Student: How does a nanobody grip a site where an acid-rich helix lies beside a strand bearing lysines and exposed backbone? The target is a DUF1795 domain-containing protein from Pseudonocardiaceae.

Target sequence: MATTIPVPIEFSLPTGWQAAPPDEVGSPNVAFVALKPPAVNGFTSNITISGEVRPDVPLTDIADEALAKLQAEVAQMKVGKRSEHGTPENPGLTQAVRMLIVANGRQMDVAQLQVFLGMQDVRNPQQQAVLHLVLTADSDEFERVVSDFQQFIETVRPDTGAQNNNGGYR

Starting nanobody: EVQLVESGGGLVQPGGSLRLSCAASGYPVSRLITGWYRQAPGKGREFVAAILTSGKTFYADSVKGRFTISRDNSKNTVYLQMNSLRAEDTAVYYCAAAPATPDSDRYWGQGTQVTVSS

A model of the two together, with the target as the first chain:
């Protein structure tokens, strides 16, 4: 089954980031992956995008569920700052996670910044879509790439044809 | 500081039931996000179920309808009721928990063996 995002979106990758097929880079359950070479301590920084329809579920519950599921994949995990933002119609939640993962018998110290964005269909407000946008990087590289991710998040928006059509005369 | 002790594992026939317990100490279980995880030999660890501080529960698709996670605050314990057990449920089951506050550690129990064999 193809992995898709339930709402069409557009975005721009920051300089130095390259799209990669999710299946070819071991992330078949996400809709989009971008990488920033070179690897640091054997880990290549990446941005992933996935999405789901979650009617009437607050982002805090979705974020907590994500942490519970992630704990299966990591040796140790520490949750850092969580910030809620946005509007009631388009809520957002950002949380930081630091973790020890095991790959090929080696422990790697990586950090994530996880962003959850809610999008509500104005004609059917019970159909909330949630985007899950994640930066993952080696802990030594994380501070160097976090600003790239923040710029990327600012470019993410719904892809509606009406905005482009209206902009032609305005 | 948070310690978790699992119990209730054992040998059971297919179709049988077991109830696992995860007794917490050092922190009130009502303020923990607690989950159950399992690992079969030669396989990766997988998520089974979780209960949030709000009481909301989540399950892996493979166990929905058969397993129920619950919490007893007076005994500071989280349970996993496992019904309609199958051979593929054979694994070491671990509970794990963390406070719902930022910058908190995650804690694991030592595990309890569940074996489903005819």
């Amino acid at each position: 089954m193809a992995t898709t995002i339930p709402v069409p979106i557009e975005f721009s990758l920051p300089t130095g980031w390259q799209a990669a097929p999710p299946d070819e880079v071991g992330s078949p359950n996400v809709a989009f992956v971008a990488l920033k070479p070179p690897a640091v301590n054997g880990f290549t920084s990446n941005i992933t995008i996935s999405g789901e329809v979650r009617p009437d579920v607050p982002l805090t519950d979705i974020a907590d569920e994500a942490l519970a599921k992630l704990q299966a994949e990591v040796a140790q995990m520490k949750v850092g700052k969580r910030s809620e933002h946005g509007t009631p119609e388009n809520p957002g939640l950002t949380q930081a996670v630091r973790m020890l993962i095991v790959a090929n018998g080696r422990q790697m110290d990586v950090a994530q910044l996880q962003v959850f964005l809610g999008m509500q269909d104005v004609r059917n407000p019970q159909q909330q879509a949630v985007l899950h946008l994640v930066l993952t990087a080696d802990s030594d590289e994380f501070e160097r790439v976090v600003s790239d991710f923040q710029q990327f998040i600012e470019t993410v928006r719904p892809d509606t044809g009406a905005q482009n059509n209206n902009g032609g005369y305005r | 500081e948070v310690q978790l002790v699992e119990s209730g594992g054992g040998l059971v026939q297919p179709g049988g039931s077991l109830r696992l317990s995860c007794a917490a100490s050092g922190y009130p279980v009502s303020r923990l996000i607690t989950g159950w995880y399992r690992q079969a030999p030669g396989k990766g660890r997988e998520f089974v179920a979780a209960i949030l501080t709000s009481g909301k529960t989540f399950y892996a698709d493979s166990v929905k309808g058969r397993f129920t996670i619950s919490r007893d605050n007076s005994k500071n314990t989280v349970y996993l009721q496992m019904n309609s057990l199958r051979a593929e449920d054979t694994a070491v089951y671990y509970c794990a928990a963390a406070p719902a506050t930022p910058d908190s550690d995650r804690y694991w129990g030592q595990g309890t063996q569940v074996t489903v064999s005819s």

Tutor: It has to accommodate charges, cover nonpolar patches and replace the hydrogen bonds of any water it displaces. Initially, the binder's CDR1, CDR2 and framework face the target helix from Asp61 to Ala72, while CDR3 reaches the strand around Met77 to Val79. Numbering is sequential along each chain, not an antibody scheme. Every structure and every gain, loss or tie here is computed, not measured.

Student: What do the binder mutations Ile33Leu in CDR1 and Arg106Asn in CDR3 do?

Tutor: The modelled interface improves, making this the best design so far. Leucine touches the target's Asp64 as isoleucine does. Arg106 only rests against the target's Gln71 and Met77, whereas asparagine adds hydrogen bonds to Gln71 and the Met77 backbone, including main-chain pairing. That suggests a better fit to the strand edge, though the two mutations cannot be credited separately.

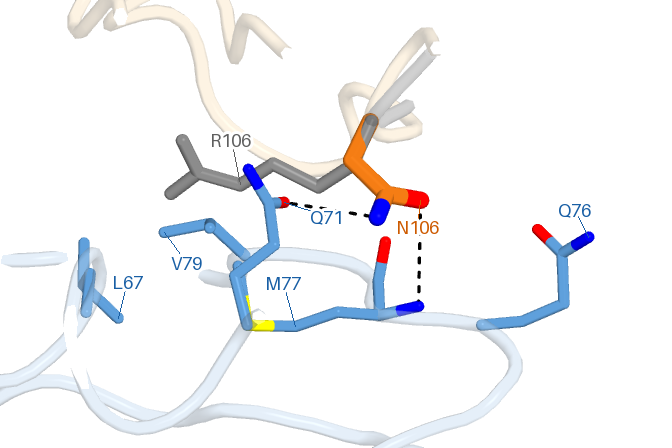
Arg106Asn near the target's Gln71 and Met77, with the old side chain gray, the new one orange and target residues blue. Here and below, any dashes link polar atoms that lie close in one sampled model; the description keeps to bonds found in a majority of the models.

Student: What about Leu33Pro?

Tutor: It is expected to be a weaker binder, so leucine stays. Proline still meets the target's Asp64, and small contacts appear elsewhere, so the contacts don't explain the loss. Its ring may suit the local backbone poorly.

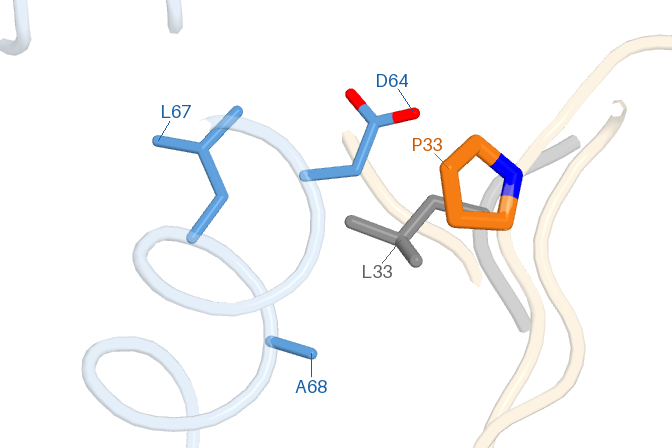
Leu33Pro beside the target's Asp64, Leu67 and Ala68.

Student: And Phe58Val, in CDR2?

Tutor: This comes out ahead in the prediction and is carried forward. Phenylalanine lies against the target's Glu65 and Lys69, valine against Glu65 alone. Meanwhile, the binder's framework Arg45 gains hydrogen bonds to the backbone of the target's Gln71 and Val74. Perhaps removing the bulky ring lets the nanobody settle more comfortably.

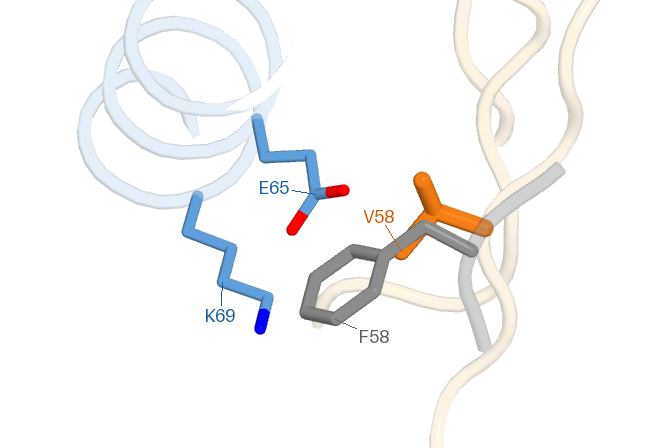
Phe58Val near the target's Glu65 and Lys69.

Student: How does Leu33Ile fare on that background?

Tutor: Predicted binding is about the same, and leucine remains. Both isomers cover the target's Asp64 and Leu67. The binder's Arg45 loses its new hydrogen bonds without evident cost, which casts doubt on their importance.

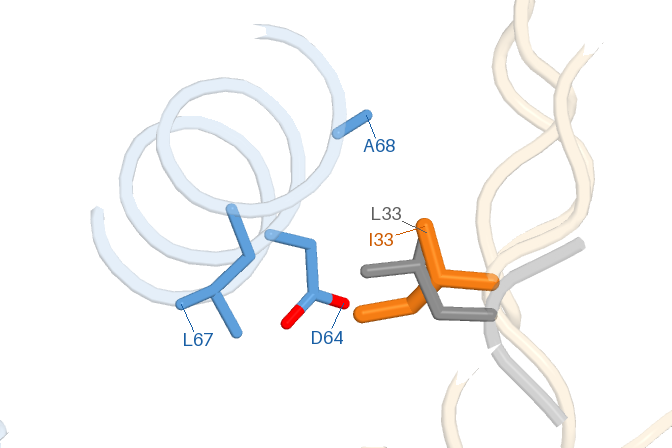
Leu33Ile with the target's Asp64, Leu67 and Ala68.

Student: Suppose we combine Leu33His, Thr53Glu in CDR2 and Ser104Asp in CDR3?

Tutor: The variant underperforms in silico and is dropped. Histidine hydrogen-bonds to the target's Asp64 but gives up Leu67. Threonine 53 grazes Asp64, while glutamate finds no steady partner, possibly repelled by the acidic helix. Position 104 loses its main-chain bond to the target's Val79, and the binder's Leu52 leaves Asp61. Any of these could contribute.

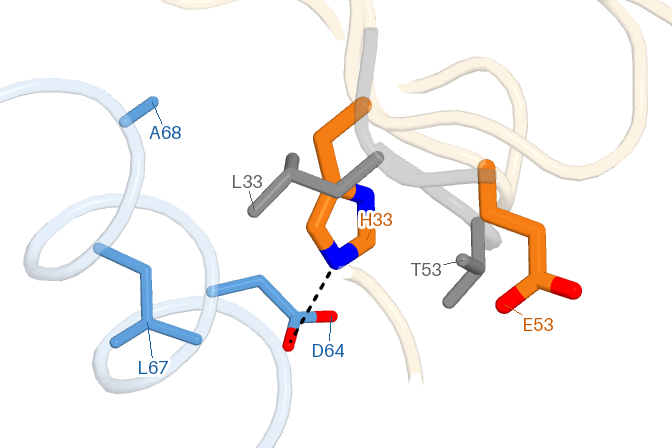
Leu33His and Thr53Glu near the target's Asp64, Leu67 and Ala68.

Student: What happens with Leu33Asp, Leu52Ala in CDR2 and Asn106Gly?

Tutor: The modelled interface deteriorates sharply, and the variant is discarded. No reliable binding arrangement emerges, so we can only reason from what is removed. Aspartate replaces a hydrophobic side chain beside the target's Asp64, alanine shortens the one covering Asp61, Asp64 and Glu65, and glycine lacks asparagine's hydrogen-bonding amide.

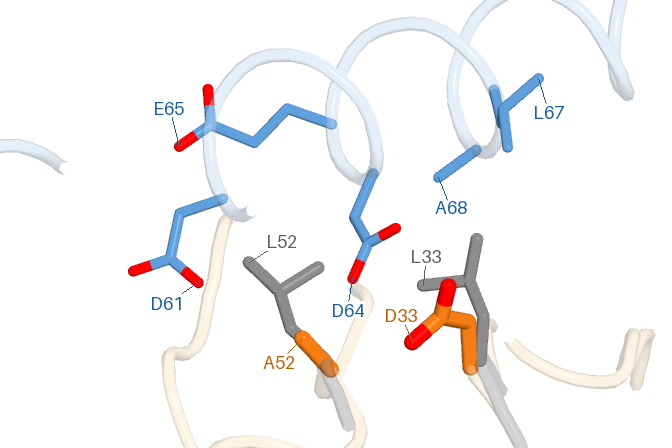
Leu33Asp and Leu52Ala, laid onto the earlier design's pose, near the target's Asp61, Asp64, Glu65 and Leu67.

Student: What of Pro99Ala with Ala100Pro, shifting a proline along CDR3?

Tutor: The prediction is essentially level, so the pair is not adopted here. Neither original residue touches the target consistently. Now Ala99 brushes the target's Val79 and Pro100 meets Asp64. The binder's Leu33 also reaches Ala68, while its Arg45 loses its hydrogen bonds.

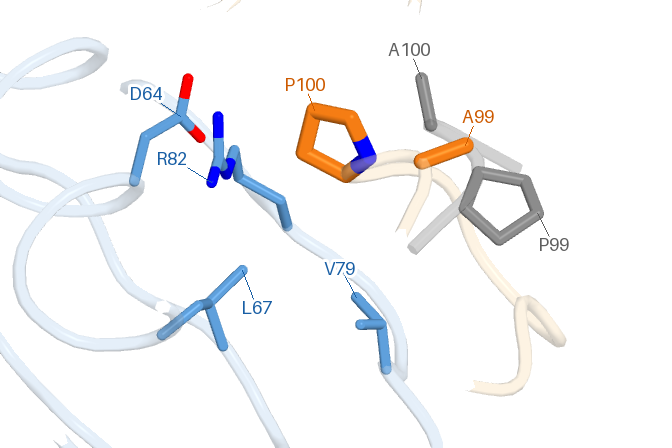
Pro99Ala and Ala100Pro near the target's Asp64, Leu67, Val79 and Arg82.

Student: And Ala96Leu, at the base of CDR3, with Asn106Met?

Tutor: That is predicted to diminish binding greatly, and neither is kept. Leucine presses on the target's Gln71, which alanine only skims. Methionine still contacts Gln71 and Met77, but all of asparagine's hydrogen bonds to them vanish. Unsatisfied polar groups are a plausible cause, as is crowding by leucine.

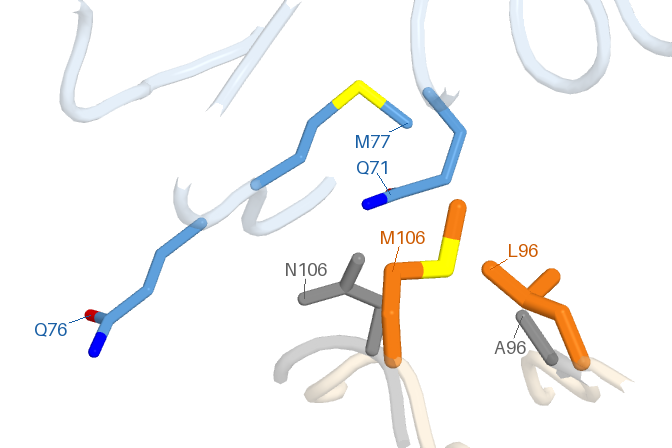
Ala96Leu and Asn106Met around the target's Gln71, Gln76 and Met77.

Student: Leu52 faces the target's Asp61, Asp64 and Glu65. What does Leu52Lys do?

Tutor: It falls far behind in the prediction, so leucine stays. Opposite charges look attractive, but the variant has no dependable placement on the target. Leucine may occupy a tight spot where lysine would shed water without forming a well-aligned salt bridge.

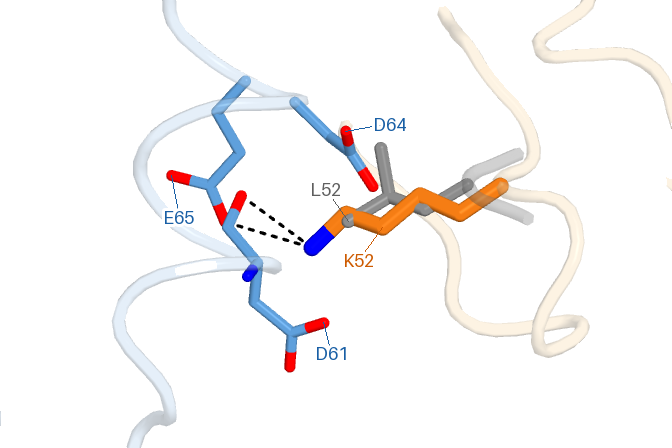
Leu52Lys with the target's Asp61, Asp64 and Glu65.

Student: What if Leu33Ile, Pro99Ala and Ala100Pro come together?

Tutor: This outperforms the best design so far in silico and replaces it. Ile33 adds the target's Ala68 to leucine's contacts with Asp64 and Leu67. The previously detached positions 99 and 100 now lightly touch Val79, with Pro100 also near Asp64, Leu67 and Arg82, and the binder's Pro102 gains contact with Gly80. Neither the isoleucine nor the proline shift helps separately, so they may cooperate in seating CDR3.

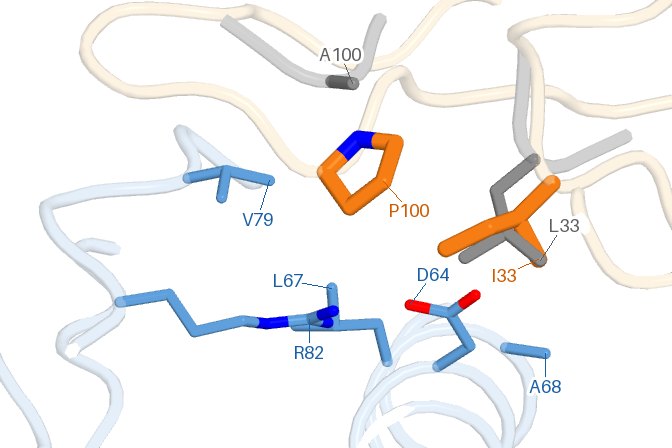
Leu33Ile and Ala100Pro among the target's Asp64, Leu67, Ala68, Val79 and Arg82.

Student: How about Lys56Arg in CDR2, with Ala98Val and Asn106Arg in CDR3?

Tutor: Expected binding hardly changes, and none is retained. Arg56 preserves lysine's salt bridge to the target's Asp61, and Val98 meets Met77 more firmly than alanine. Arg106 trades asparagine's side-chain bonds for bonds to the backbone of Gln71, Val74 and Ala75. Unlike the starting arginine, it also keeps main-chain pairing with Met77. These gains may offset the binder's Trp108 losing touch with Gln71.

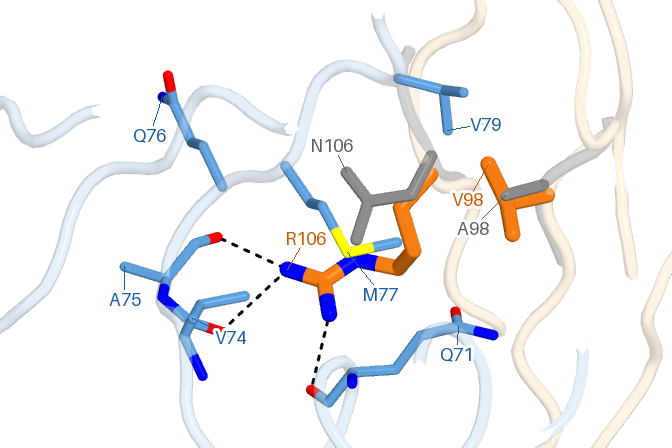
Ala98Val and Asn106Arg near the target's Gln71, Val74, Ala75 and Met77.

Student: What does Asp105Asn do in CDR3?

Tutor: It ties in the prediction, so aspartate remains. The salt bridge to the target's Lys78 gives way to faint contact with Met77 and Lys78. That bridge seems dispensable, perhaps because the binder's Asp103 can also engage Lys78.

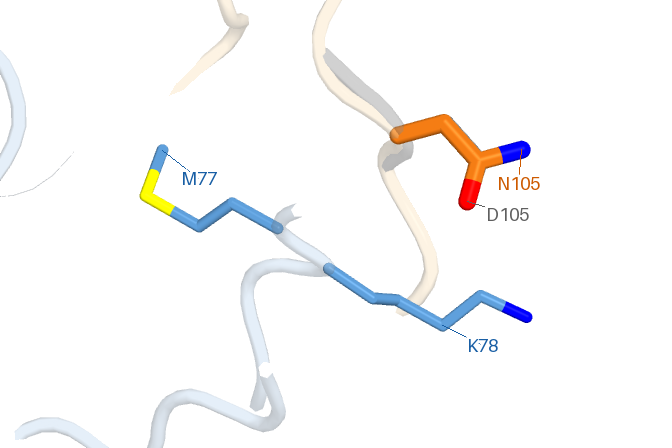
Asp105Asn beside the target's Met77 and Lys78.

Student: And Pro102His, in the same loop?

Tutor: The modelled interface holds steady, and proline is kept. Both residues lie against the target's Gly80 and Lys81, and histidine adds a hydrogen bond to the Lys81 backbone. That bond may merely replace one to water.

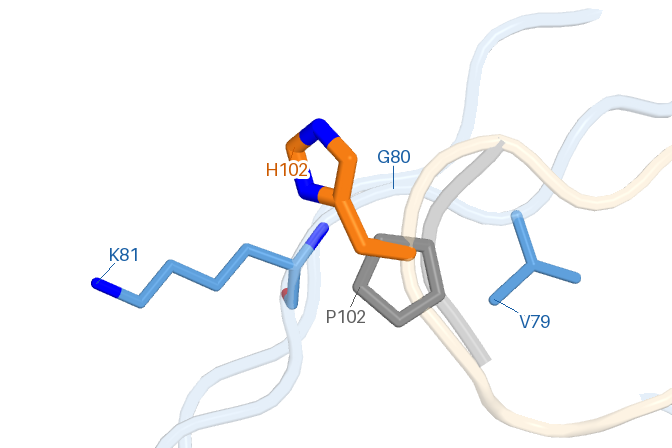
Pro102His near the target's Val79, Gly80 and Lys81.

Student: What about Ser54Val and Lys56Asn in CDR2, plus Thr101Met in CDR3?

Tutor: The variant is expected to be a weaker binder and is set aside. Valine cannot make serine's hydrogen bond to the target's Asp61, and asparagine replaces lysine's salt bridge there with a hydrogen bond. The binder's Thr53 also loses its bond to Asp64. Methionine, like Thr101, only grazes Val79 and Gly80, so the thinner polar network around the acids is the likelier explanation.

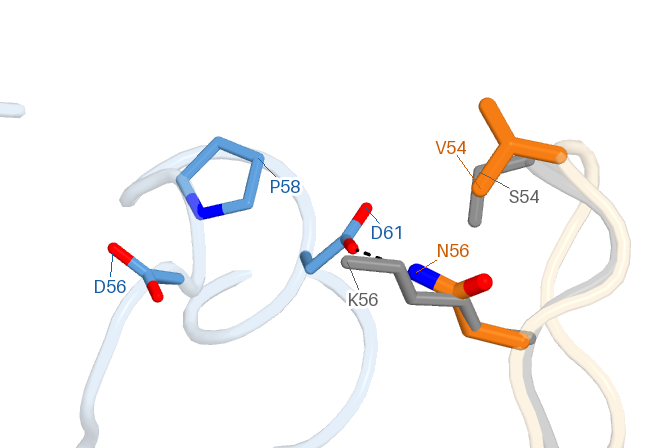
Ser54Val and Lys56Asn near the target's Asp56, Pro58 and Asp61.

Student: How does Asn106His do alone?

Tutor: It comes out behind in the prediction, so asparagine stays. Histidine still hydrogen-bonds to the target's Gln71 and the Met77 backbone, and adds contact with Gln76. However, main-chain pairing with Met77 disappears, as does the bond from the binder's Tyr37 to the Gln71 side chain. The ring may push the loop out of alignment with the strand.

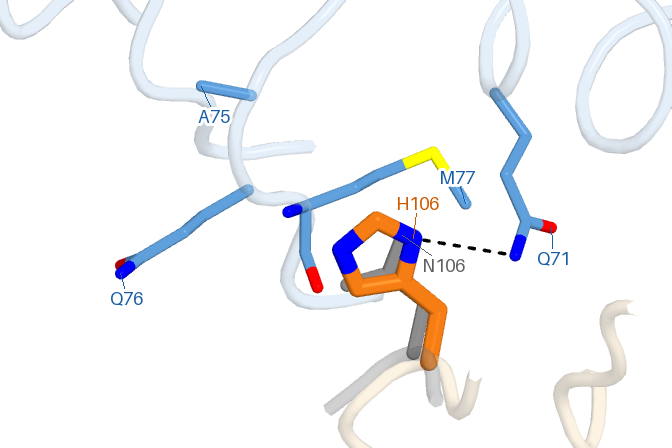
Asn106His with the target's Gln71, Gln76 and Met77.

Student: And Leu52Val?

Tutor: It performs about equally in silico, leaving leucine in place. Valine keeps the target's Asp64 and exchanges Asp61 for Glu65, while the backbone of the binder's Thr53 gains a bond to Asp64. A smaller branched hydrophobe apparently suffices.

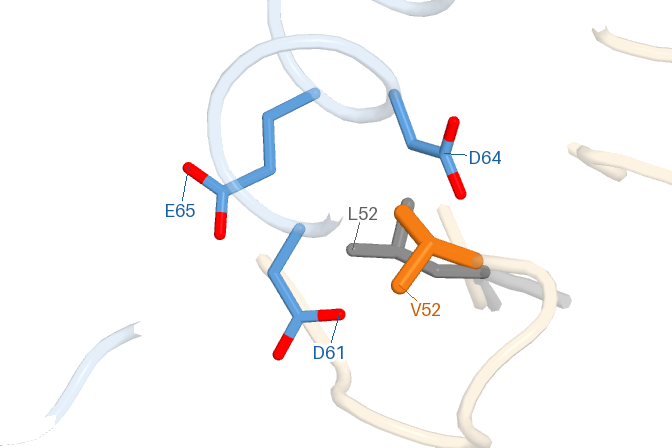
Leu52Val beside the target's Asp61, Asp64 and Glu65.

Student: What does Asn106Asp do?

Tutor: Predicted binding is much the same, and asparagine is retained. Similarly shaped aspartate preserves the bonds to the target's Gln71 and Met77, including main-chain pairing. The binder's Ala97 backbone gains a bond to Gln71, while Tyr37 loses one, as it does with histidine. That points to the strand pairing as the more important difference between histidine and aspartate.

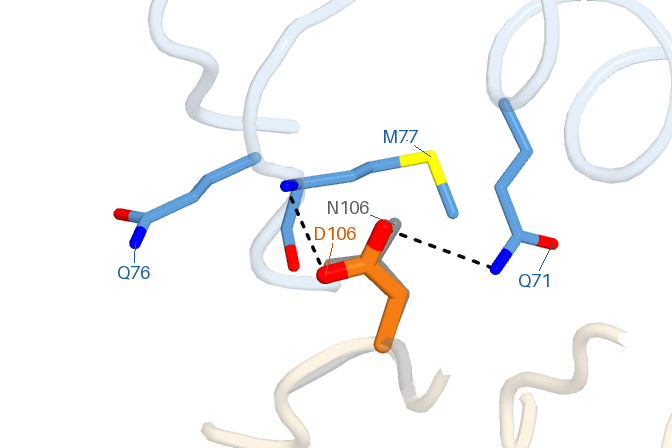
Asn106Asp near the target's Gln71, Gln76 and Met77.

Student: Which design is best overall?

Tutor: The one carrying Phe58Val, Pro99Ala, Ala100Pro and Arg106Asn, with position 33 back at isoleucine. It comes out far ahead of the start in the prediction, with a confidently modelled interface.

Final nanobody: EVQLVESGGGLVQPGGSLRLSCAASGYPVSRLITGWYRQAPGKGREFVAAILTSGKTVYADSVKGRFTISRDNSKNTVYLQMNSLRAEDTAVYYCAAAAPTPDSDNYWGQGTQVTVSS

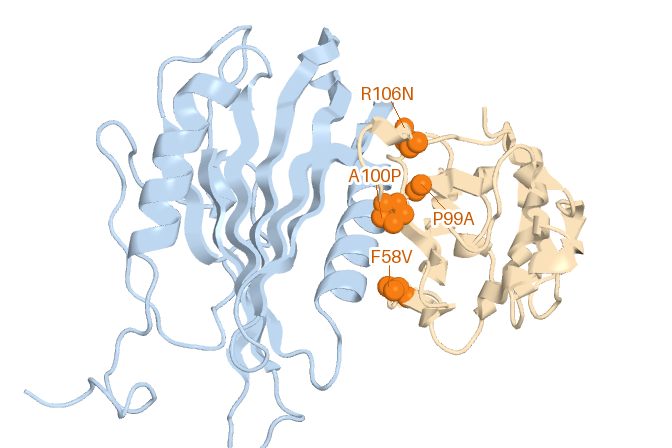
The final complex, with the target pale blue, the binder pale orange and side chains that differ from the start as orange spheres.

Student: So what does this target want from a binder?

Tutor: Along the target's helix, the predictions favor branched hydrophobes: isoleucine or leucine at binder position 33, leucine or valine at 52, and valine over phenylalanine at 58. Beside them, the binder's Thr53, Ser54 and Lys56 supply polar partners for the target's Asp64 and Asp61, while its framework Tyr37, Phe47 and Trp108 cover the stretch from Ala68 to Ala72.

Along the strand, they favor a CDR3 that pairs backbone with the target's Met77 and Val79. Asparagine or aspartate suits binder position 106, arginine is tolerated in one combination, and Ala99 with Pro100 helps alongside Ile33. Positions 102 and 105 accept the substitutions tried.

They disfavor proline at 33, lysine at 52 despite the nearby acids, and histidine at 106. Less certainly, since those mutations come in groups, they argue against adding acids opposite the helix, removing the polar partners of Asp61, or stripping position 106 of its hydrogen bonds.